# Recognizing a Winged Helix-Turn-Helix Domain with a Minibinder

A tryptophan on a short helix is the landmark of this site, which also takes in a second helix, neighboring strands and a proline-bearing turn. The target is a winged helix-turn-helix domain-containing protein from a Candidatus Diapherotrites archaeon, and the binder is a 90-residue helical miniprotein. All structures and binding effects described here, however plausible, are computed rather than measured.

Target sequence: MRIEAKLWEHTLYKLVLAGTLHLNEARILKCLWEHGKLDLWQASQFTGLEAIETAEACRGLHEKGVIRVTPEGYEVEAMEAVLDRLIEQTSPDKRGILPCEVQATAN

Starting binder sequence: NFEAFIIILKFAKGDDGIEVIKQFFPQMINFMKQMLKQLLKKAKKKGYSEEELKLVKEQGEFYLERMEKEMIKFIEFFKKEKEKEEKENQ

Predicted structure:
């Protein structure tokens, strides 16, 4: 499934509002989507987050099952899996704020 | 960022650019090792598991190793270019 950059960015914003993602997690996820695999220092540099803030955001994303962590860096899982897992982790009463195209994927 | 380091090289004009790099590079690497130690200390205080700490450490060490290799390549490149200029002046 291919998602337009504007829809993806809008979806990330809505997931933050729903409480599913921390703001820093959304920033890192967007950064990894745009640049591919990045190590901690690259991700910190591109986002402007401190190294500890970046590590914590990546830890949260890994716990949510949306990135892989290796000695070489961080990588986003397949987009379909990312969306499925984040929507499943969103409270049912807050899923309605997500774009329709994204909600259809989860169903 | 390696590209930012290349920009610094362009500001180090003249024949002394390589010597400036040789003097500063070990200090930069030591500083980054200290930053990695502080990051691991902070992560440990925040409850990172031993596996998580190992991955953070390995990413830091991998990054440093790559920088050392790239710096050696740059030093060798500059050395070859200087030798080429000296031959052309004979």

Every mutation is in the binder. Each variant is built from, and compared with, the best design so far, called the current lead.

## Variant 1

When introduced together, Lys42 to Gln and Glu58 to Gln are predicted to improve binding. Both helical positions trade a charge for a neutral amide and keep their partners, the target's Ile52 and Pro71 respectively. Neutral groups may sit more comfortably against these nonpolar residues, although neither mutation can be credited alone. Binder Gln59 loses a hydrogen bond to target Tyr74. Both mutations are carried forward.

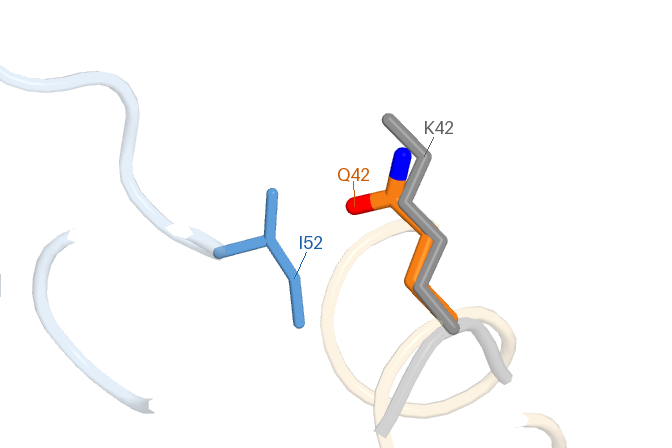
Lys42 to Gln beside target Ile52, with the old side chain gray, the new one orange and target residues blue. Dashes in these pictures mark polar contacts in a single prediction; the text goes by what most predictions agree on, which may be fewer bonds.

## Variant 2

For Leu39 to Phe, Gln58 to Glu and Tyr63 to Thr, the affinity forecast is a steep decline. In the lead, Leu39 nestles among the target's Leu40, Ala51 and Ile52, Gln58 meets target Pro71, and Tyr63 lies against target Asp39 and Trp41. The variant cannot be placed reliably. A phenyl ring may crowd the leucine's niche, but the three effects are inseparable. The lead stands.

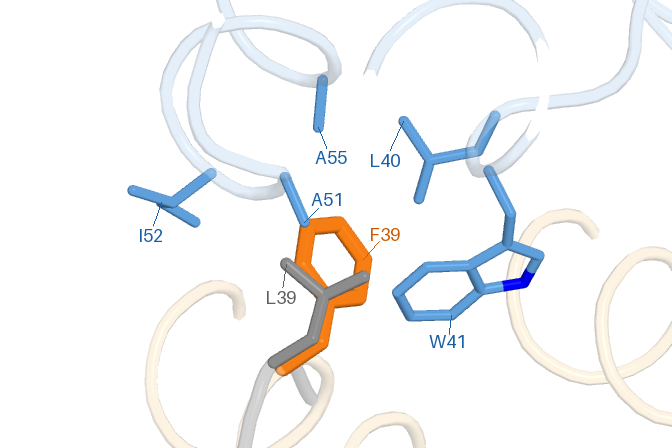
Leu39 to Phe among target Leu40, Trp41, Ala51, Ile52 and Ala55.

## Variant 3

With Met32 to Phe applied, modelled binding is enhanced. The methionine, on the binder's second helix, has no persistent partner, whereas the phenylalanine reaches target Trp41. Contact between the aromatic rings plausibly helps in this setting, even though binder Tyr63 loses touch with target Asp39. Phe32 joins the lead.

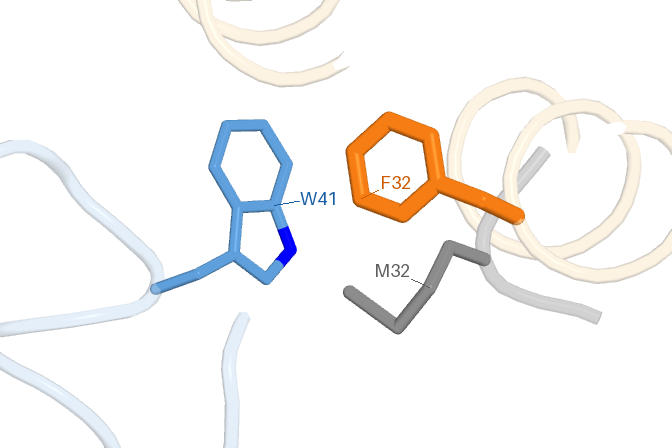
Met32 to Phe beside target Trp41.

## Variant 4

Leu36 to Phe, Lys46 to Met and Tyr63 to Trp are expected to leave the binder holding the target far less tightly. In the lead, Leu36 and Tyr63 both adjoin target Trp41, while Lys46 lies along target Ile52 and Glu56. No dependable complex emerges. Larger rings may overfill the space around the indole, and methionine removes a positive charge near a carboxylate. None of the three is kept.

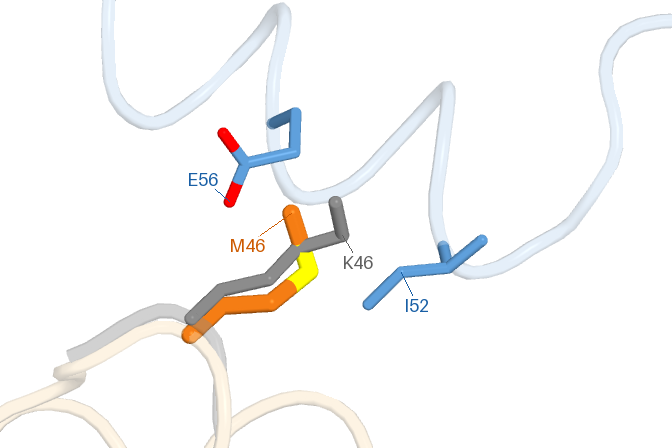
Lys46 to Met near target Ile52 and Glu56.

## Variant 5

In terms of predicted binding, Tyr63 to His is an improvement over the current lead. The tyrosine, on the third helix, contacts only target Trp41. Histidine keeps that contact and also touches and hydrogen-bonds to target Asp39, so a compact polar ring appears to suit both neighbors. Binder Arg66 gains a hydrogen bond to the backbone of target Glu72, and binder Glu52 is no longer close to the like-charged target Glu63. His63 is adopted.

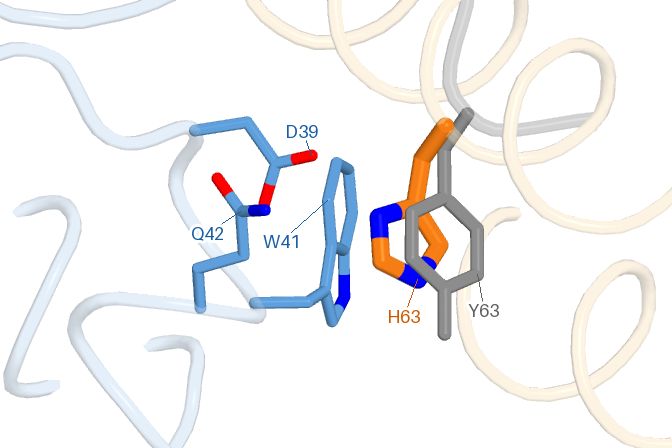
Tyr63 to His with target Asp39, Trp41 and Gln42.

## Variant 6

When introduced into this binder, Leu36 to Gln has essentially no predicted effect on binding. Like the leucine, the glutamine rests against target Trp41, and it adds a hydrogen bond there. Binder Met35 also meets that tryptophan, and binder Arg66 settles against target Asp39. The new interactions may only repay the cost of shielding a polar amide from water. The lead keeps Leu36.

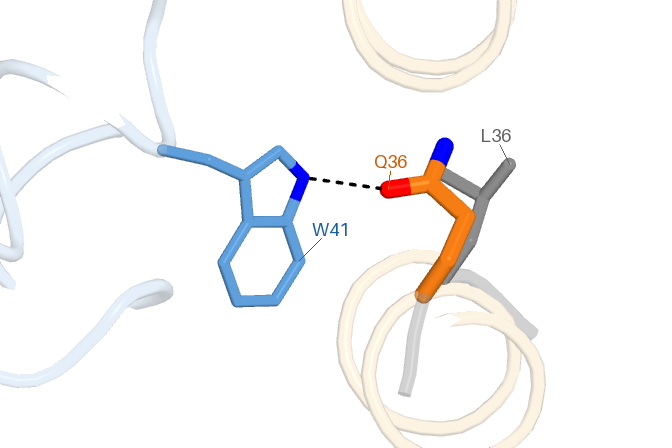
Leu36 to Gln beside target Trp41.

## Variant 7

For Leu55 to His and Gln59 to His, the computed affinity falls sharply. These residues lie a turn apart on the third helix. Leu55 covers the target's Val69, Thr70 and Pro71. Gln59 hydrogen-bonds to the backbones of target Leu40, Thr70 and Pro71, the last through its own main chain, and fits against target Gly73 and Tyr74. With both replaced, the binder finds no convincing position, and the pair is discarded.

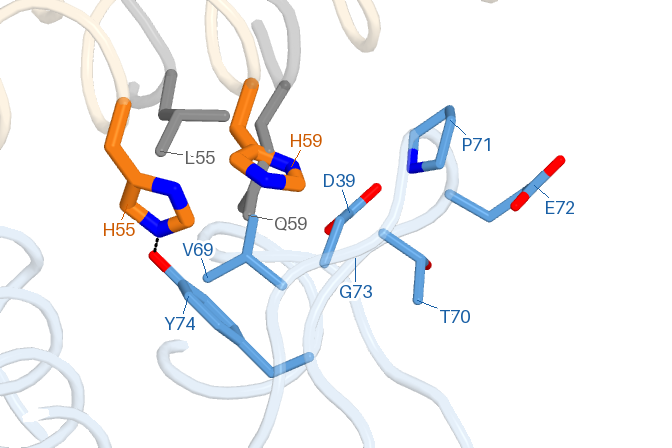
Gln59 to His and Leu55 to His near target Asp39 and the stretch from Val69 to Tyr74.

## Variant 8

With Gln59 to His applied alone, predicted binding is greatly reduced. The binder's placement is again uncertain, so this mutation could account for the previous result without Leu55 to His. Glutamine's flexible side chain can donate and accept hydrogen bonds at once, and a rigid imidazole probably cannot reach the same target backbone groups at Leu40 and Thr70. Gln59 stays.

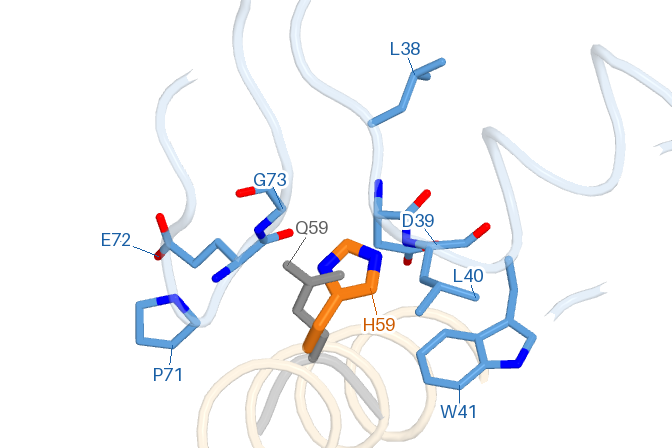
Gln59 to His, laid onto the earlier design's pose, near target Asp39, Leu40, Trp41, Pro71 and Gly73.

## Variant 9

Lys54 to Glu and Phe62 to Thr are expected to leave the binder holding the target about as tightly. Position 54 has no lasting target contact either way. Phe62 lies over target Pro71 and Glu72, whereas threonine stays against the glutamate and hydrogen-bonds to the proline's backbone. That polar gain may offset lost nonpolar contact, since binder Leu55 also leaves the proline. The lead is unchanged.

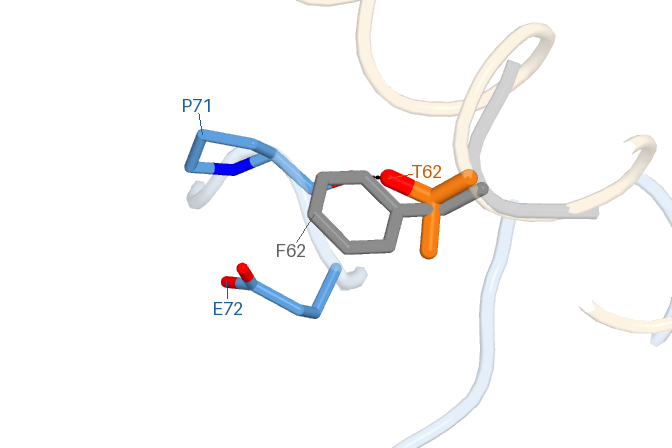
Phe62 to Thr beside target Pro71 and Glu72.

## Variant 10

In terms of modelled binding, Tyr48 to Met with Glu52 to Pro is a long step backward. Tyr48, in the loop between the second and third helices, hydrogen-bonds to the backbones of target Ala55 and Glu56 and to the latter's side chain. Methionine covers the same surface without those bonds. Proline still touches target Arg59 but forfeits Glu52's salt bridge to it, and binder Leu55 and Gln59 lose contacts around target Pro71. Shape alone seems insufficient here, and neither mutation is retained.

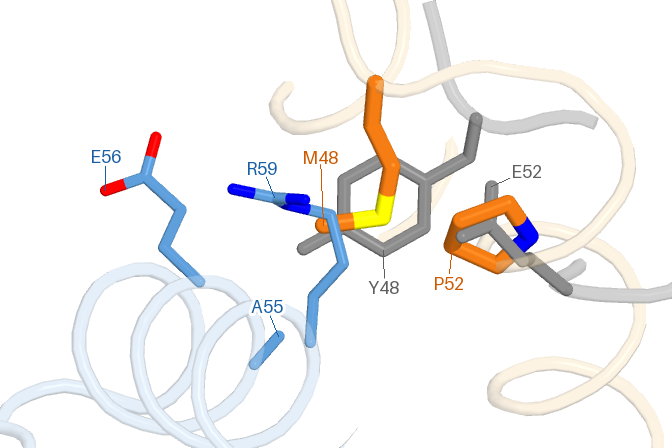
Tyr48 to Met and Glu52 to Pro facing target Ala55, Glu56 and Arg59.

## Variant 11

When introduced together, Leu36 to Gln, Ala43 to Val and Arg66 to Tyr are predicted to improve binding. Gln36 hydrogen-bonds to target Trp41, and Val43 grazes target Ala55 as well as the Ile52 that alanine only brushed. Tyr66 rests on target Gln42, giving up the arginine's salt bridge to target Asp39 and hydrogen bond to the backbone of target Glu72.

Elsewhere, binder Glu3 gains contact with target Gln45 and Phe46, including a backbone hydrogen bond to the glutamine, while binder Lys46 and Tyr48 ease away from target Ile52 and Ala55 respectively. Gln36 alone was neutral, so the gain probably involves the other mutations or the combination. All three enter the lead.

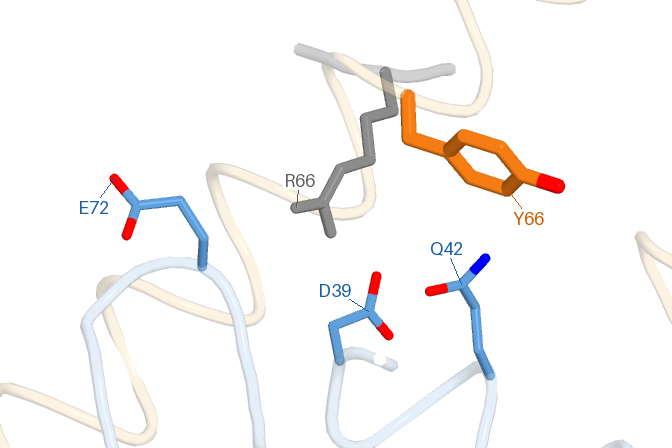
Arg66 to Tyr with target Asp39, Gln42 and Glu72.

## Variant 12

For Lys46 to Arg, the affinity forecast shows no real departure from the current lead. The lysine, at the end of the second helix, only skims target Ile52, Glu56 and Arg59. Arginine leans on the isoleucine and forms a salt bridge with the glutamate. Such a bridge may add little where water competes for both charges. Lys46 remains.

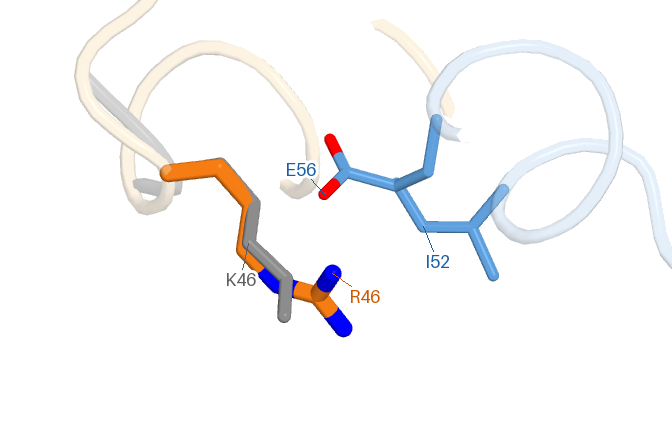
Lys46 to Arg near target Ile52 and Glu56.

## Variant 13

With Gln58 to Glu applied, computed binding is maintained. Both side chains lie against target Pro71, so this contact seems indifferent to the charge at the tip. The result hints that position 42 mattered more in variant 1, although the background has since changed. The lead keeps Gln58.

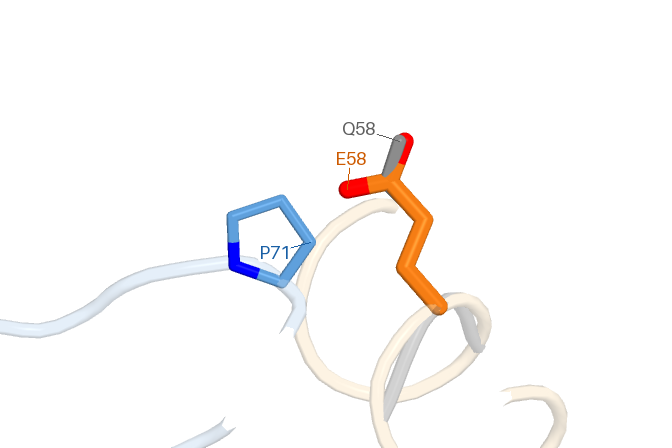
Gln58 to Glu beside target Pro71.

## Variant 14

Lys57 to Arg, Lys82 to Asn and Glu88 to Leu are expected to leave binding about as tight as before. All three lie on the third helix, and none engages the target steadily before or after mutation, which probably explains the indifference. They are not carried forward.

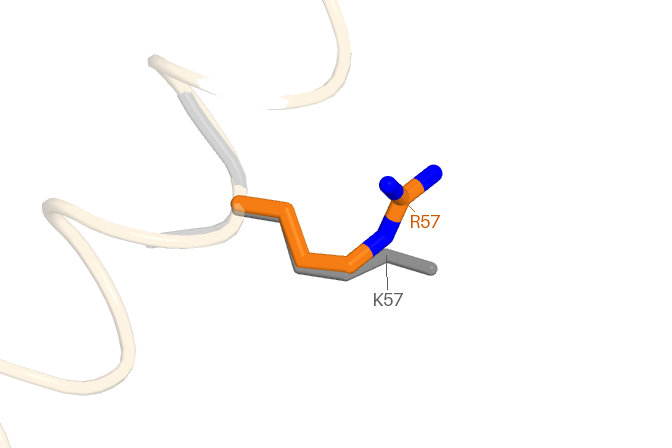
Lys57 to Arg, with no target residue close enough to be drawn.

## Variant 15

In terms of predicted binding, Phe32 to Met is neither a gain nor a loss. The restored methionine now reaches target Trp41, as it did not before variant 3. This suggests that touching the indole matters more than being aromatic. Binder Glu3 and Tyr66 lose packing against target Gln45 and Gln42 respectively, at no evident cost. Phe32 stays.

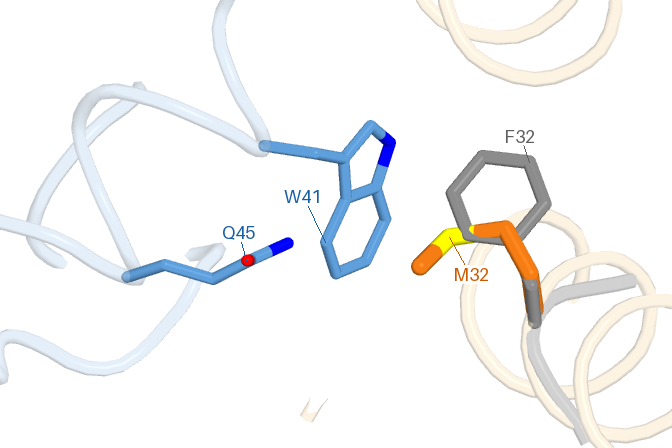
Phe32 to Met near target Trp41 and Gln45.

## Variant 16

When introduced together, Glu52 to Pro, Phe62 to Leu and Tyr66 to His are predicted to impair binding severely. Pro52 loses the salt bridge to target Arg59, His66 leaves target Gln42, and Leu62 meets target Pro71 instead of Glu72. The binder shifts, and its Glu3 loses contact with target Phe46 and the hydrogen bond to target Gln45. Pro52, shared with variant 10, is a suspect but is never tested alone. The lead stands.

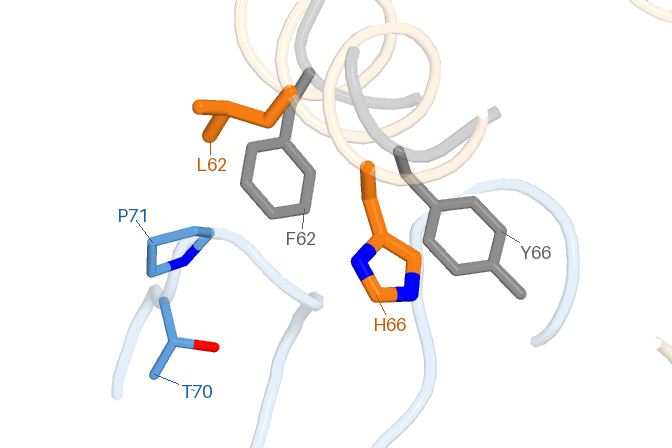
Phe62 to Leu and Tyr66 to His near target Thr70 and Pro71, with the old binder laid onto the new pose.

## Variant 17

For Phe32 to Asn, Leu39 to His and Glu52 to Asn, modelled affinity drops far below the current lead. The original residues supply, in order, contact with target Trp41, nonpolar filling among target Leu40, Trp41, Ala51 and Ile52, and the salt bridge to target Arg59. The variant has no trustworthy binding mode. Polar histidine is probably ill suited to the leucine's greasy niche, though any of the three may contribute. None is kept.

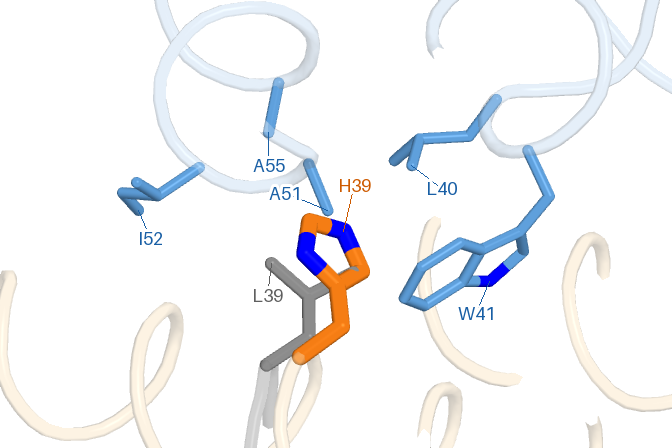
Leu39 to His, laid onto the earlier design's pose, among target Leu40, Trp41, Ala51, Ile52 and Ala55.

## Variant 18

With Gln59 to Ile applied, predicted binding is drastically reduced. Isoleucine's branched hydrocarbon cannot reproduce the amide's hydrogen bonds to the target backbone at Leu40 and Thr70, and no reliable complex forms in the model. Together with the histidine result, this suggests that the position needs both glutamine's polarity and its shape. Gln59 is retained.

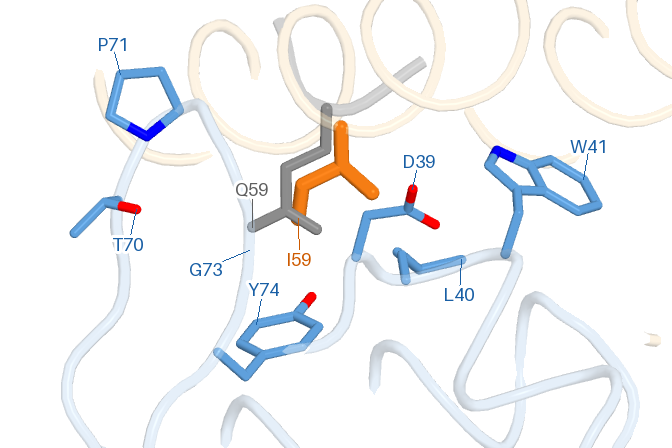
Gln59 to Ile, laid onto the earlier design's pose, near target Asp39, Leu40, Thr70, Pro71 and Tyr74.

## Variant 19

Phe32 to His, Gln58 to Trp and His63 to Trp are expected to leave the binder holding the target much less tightly. His32 still meets target Trp41, and Trp58 still meets target Pro71. Trp63 spreads across target Asp39, Trp41 and Gln42 but lacks histidine's hydrogen bond to the aspartate. Binder Gln59 trades packing against target Pro71 for contact with Asp39 and a hydrogen bond to Tyr74, while binder Glu3 and Tyr66 lose interactions. The added bulk may disturb the fit, though no single cause is isolated. The lead is unchanged.

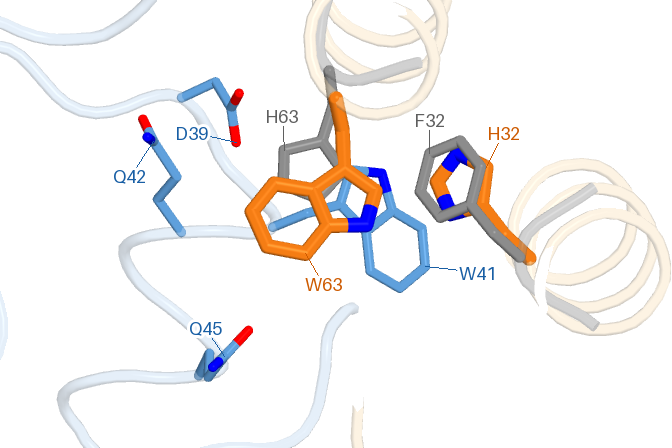
His63 to Trp and Phe32 to His near target Asp39, Trp41, Gln42 and Gln45.

## What the target asks of a binder

The best design is variant 11, which carries Phe32, Gln36, Gln42, Val43, Gln58, His63 and Tyr66. Its interface is modelled with confidence, and its predicted binding is far better than that of the starting design.

Final binder sequence: NFEAFIIILKFAKGDDGIEVIKQFFPQMINFFKQMQKQLLKQVKKKGYSEEELKLVKQQGEFHLEYMEKEMIKFIEFFKKEKEKEEKENQ

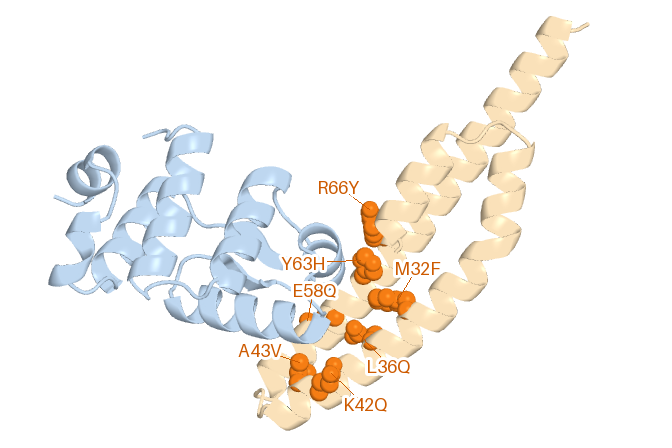
The final complex, with the target pale blue, the binder pale orange and side chains that differ from the start shown as orange spheres.

Above all, the predictions favor glutamine at binder position 59, bonding to the target backbone beside the proline turn. Around target Trp41, they favor phenylalanine or methionine at binder position 32, glutamine or leucine at 36, and histidine at 63, which also bonds to target Asp39.

On evidence from combined mutations, they favor binder Leu39 in the nonpolar niche by target Leu40 and Ile52, Tyr48 bonding to target Ala55 and Glu56, and Glu52 pairing with target Arg59. Binder Gln42, Val43 and Tyr66 belong to favorable combinations, while positions 46, 58 and 62 tolerate some variation.

The clearest thing to avoid is histidine or isoleucine at binder position 59. Rings at 39, proline at 52 and tryptophan at 63 also warrant caution, since each appears only in combinations predicted to bind far more weakly.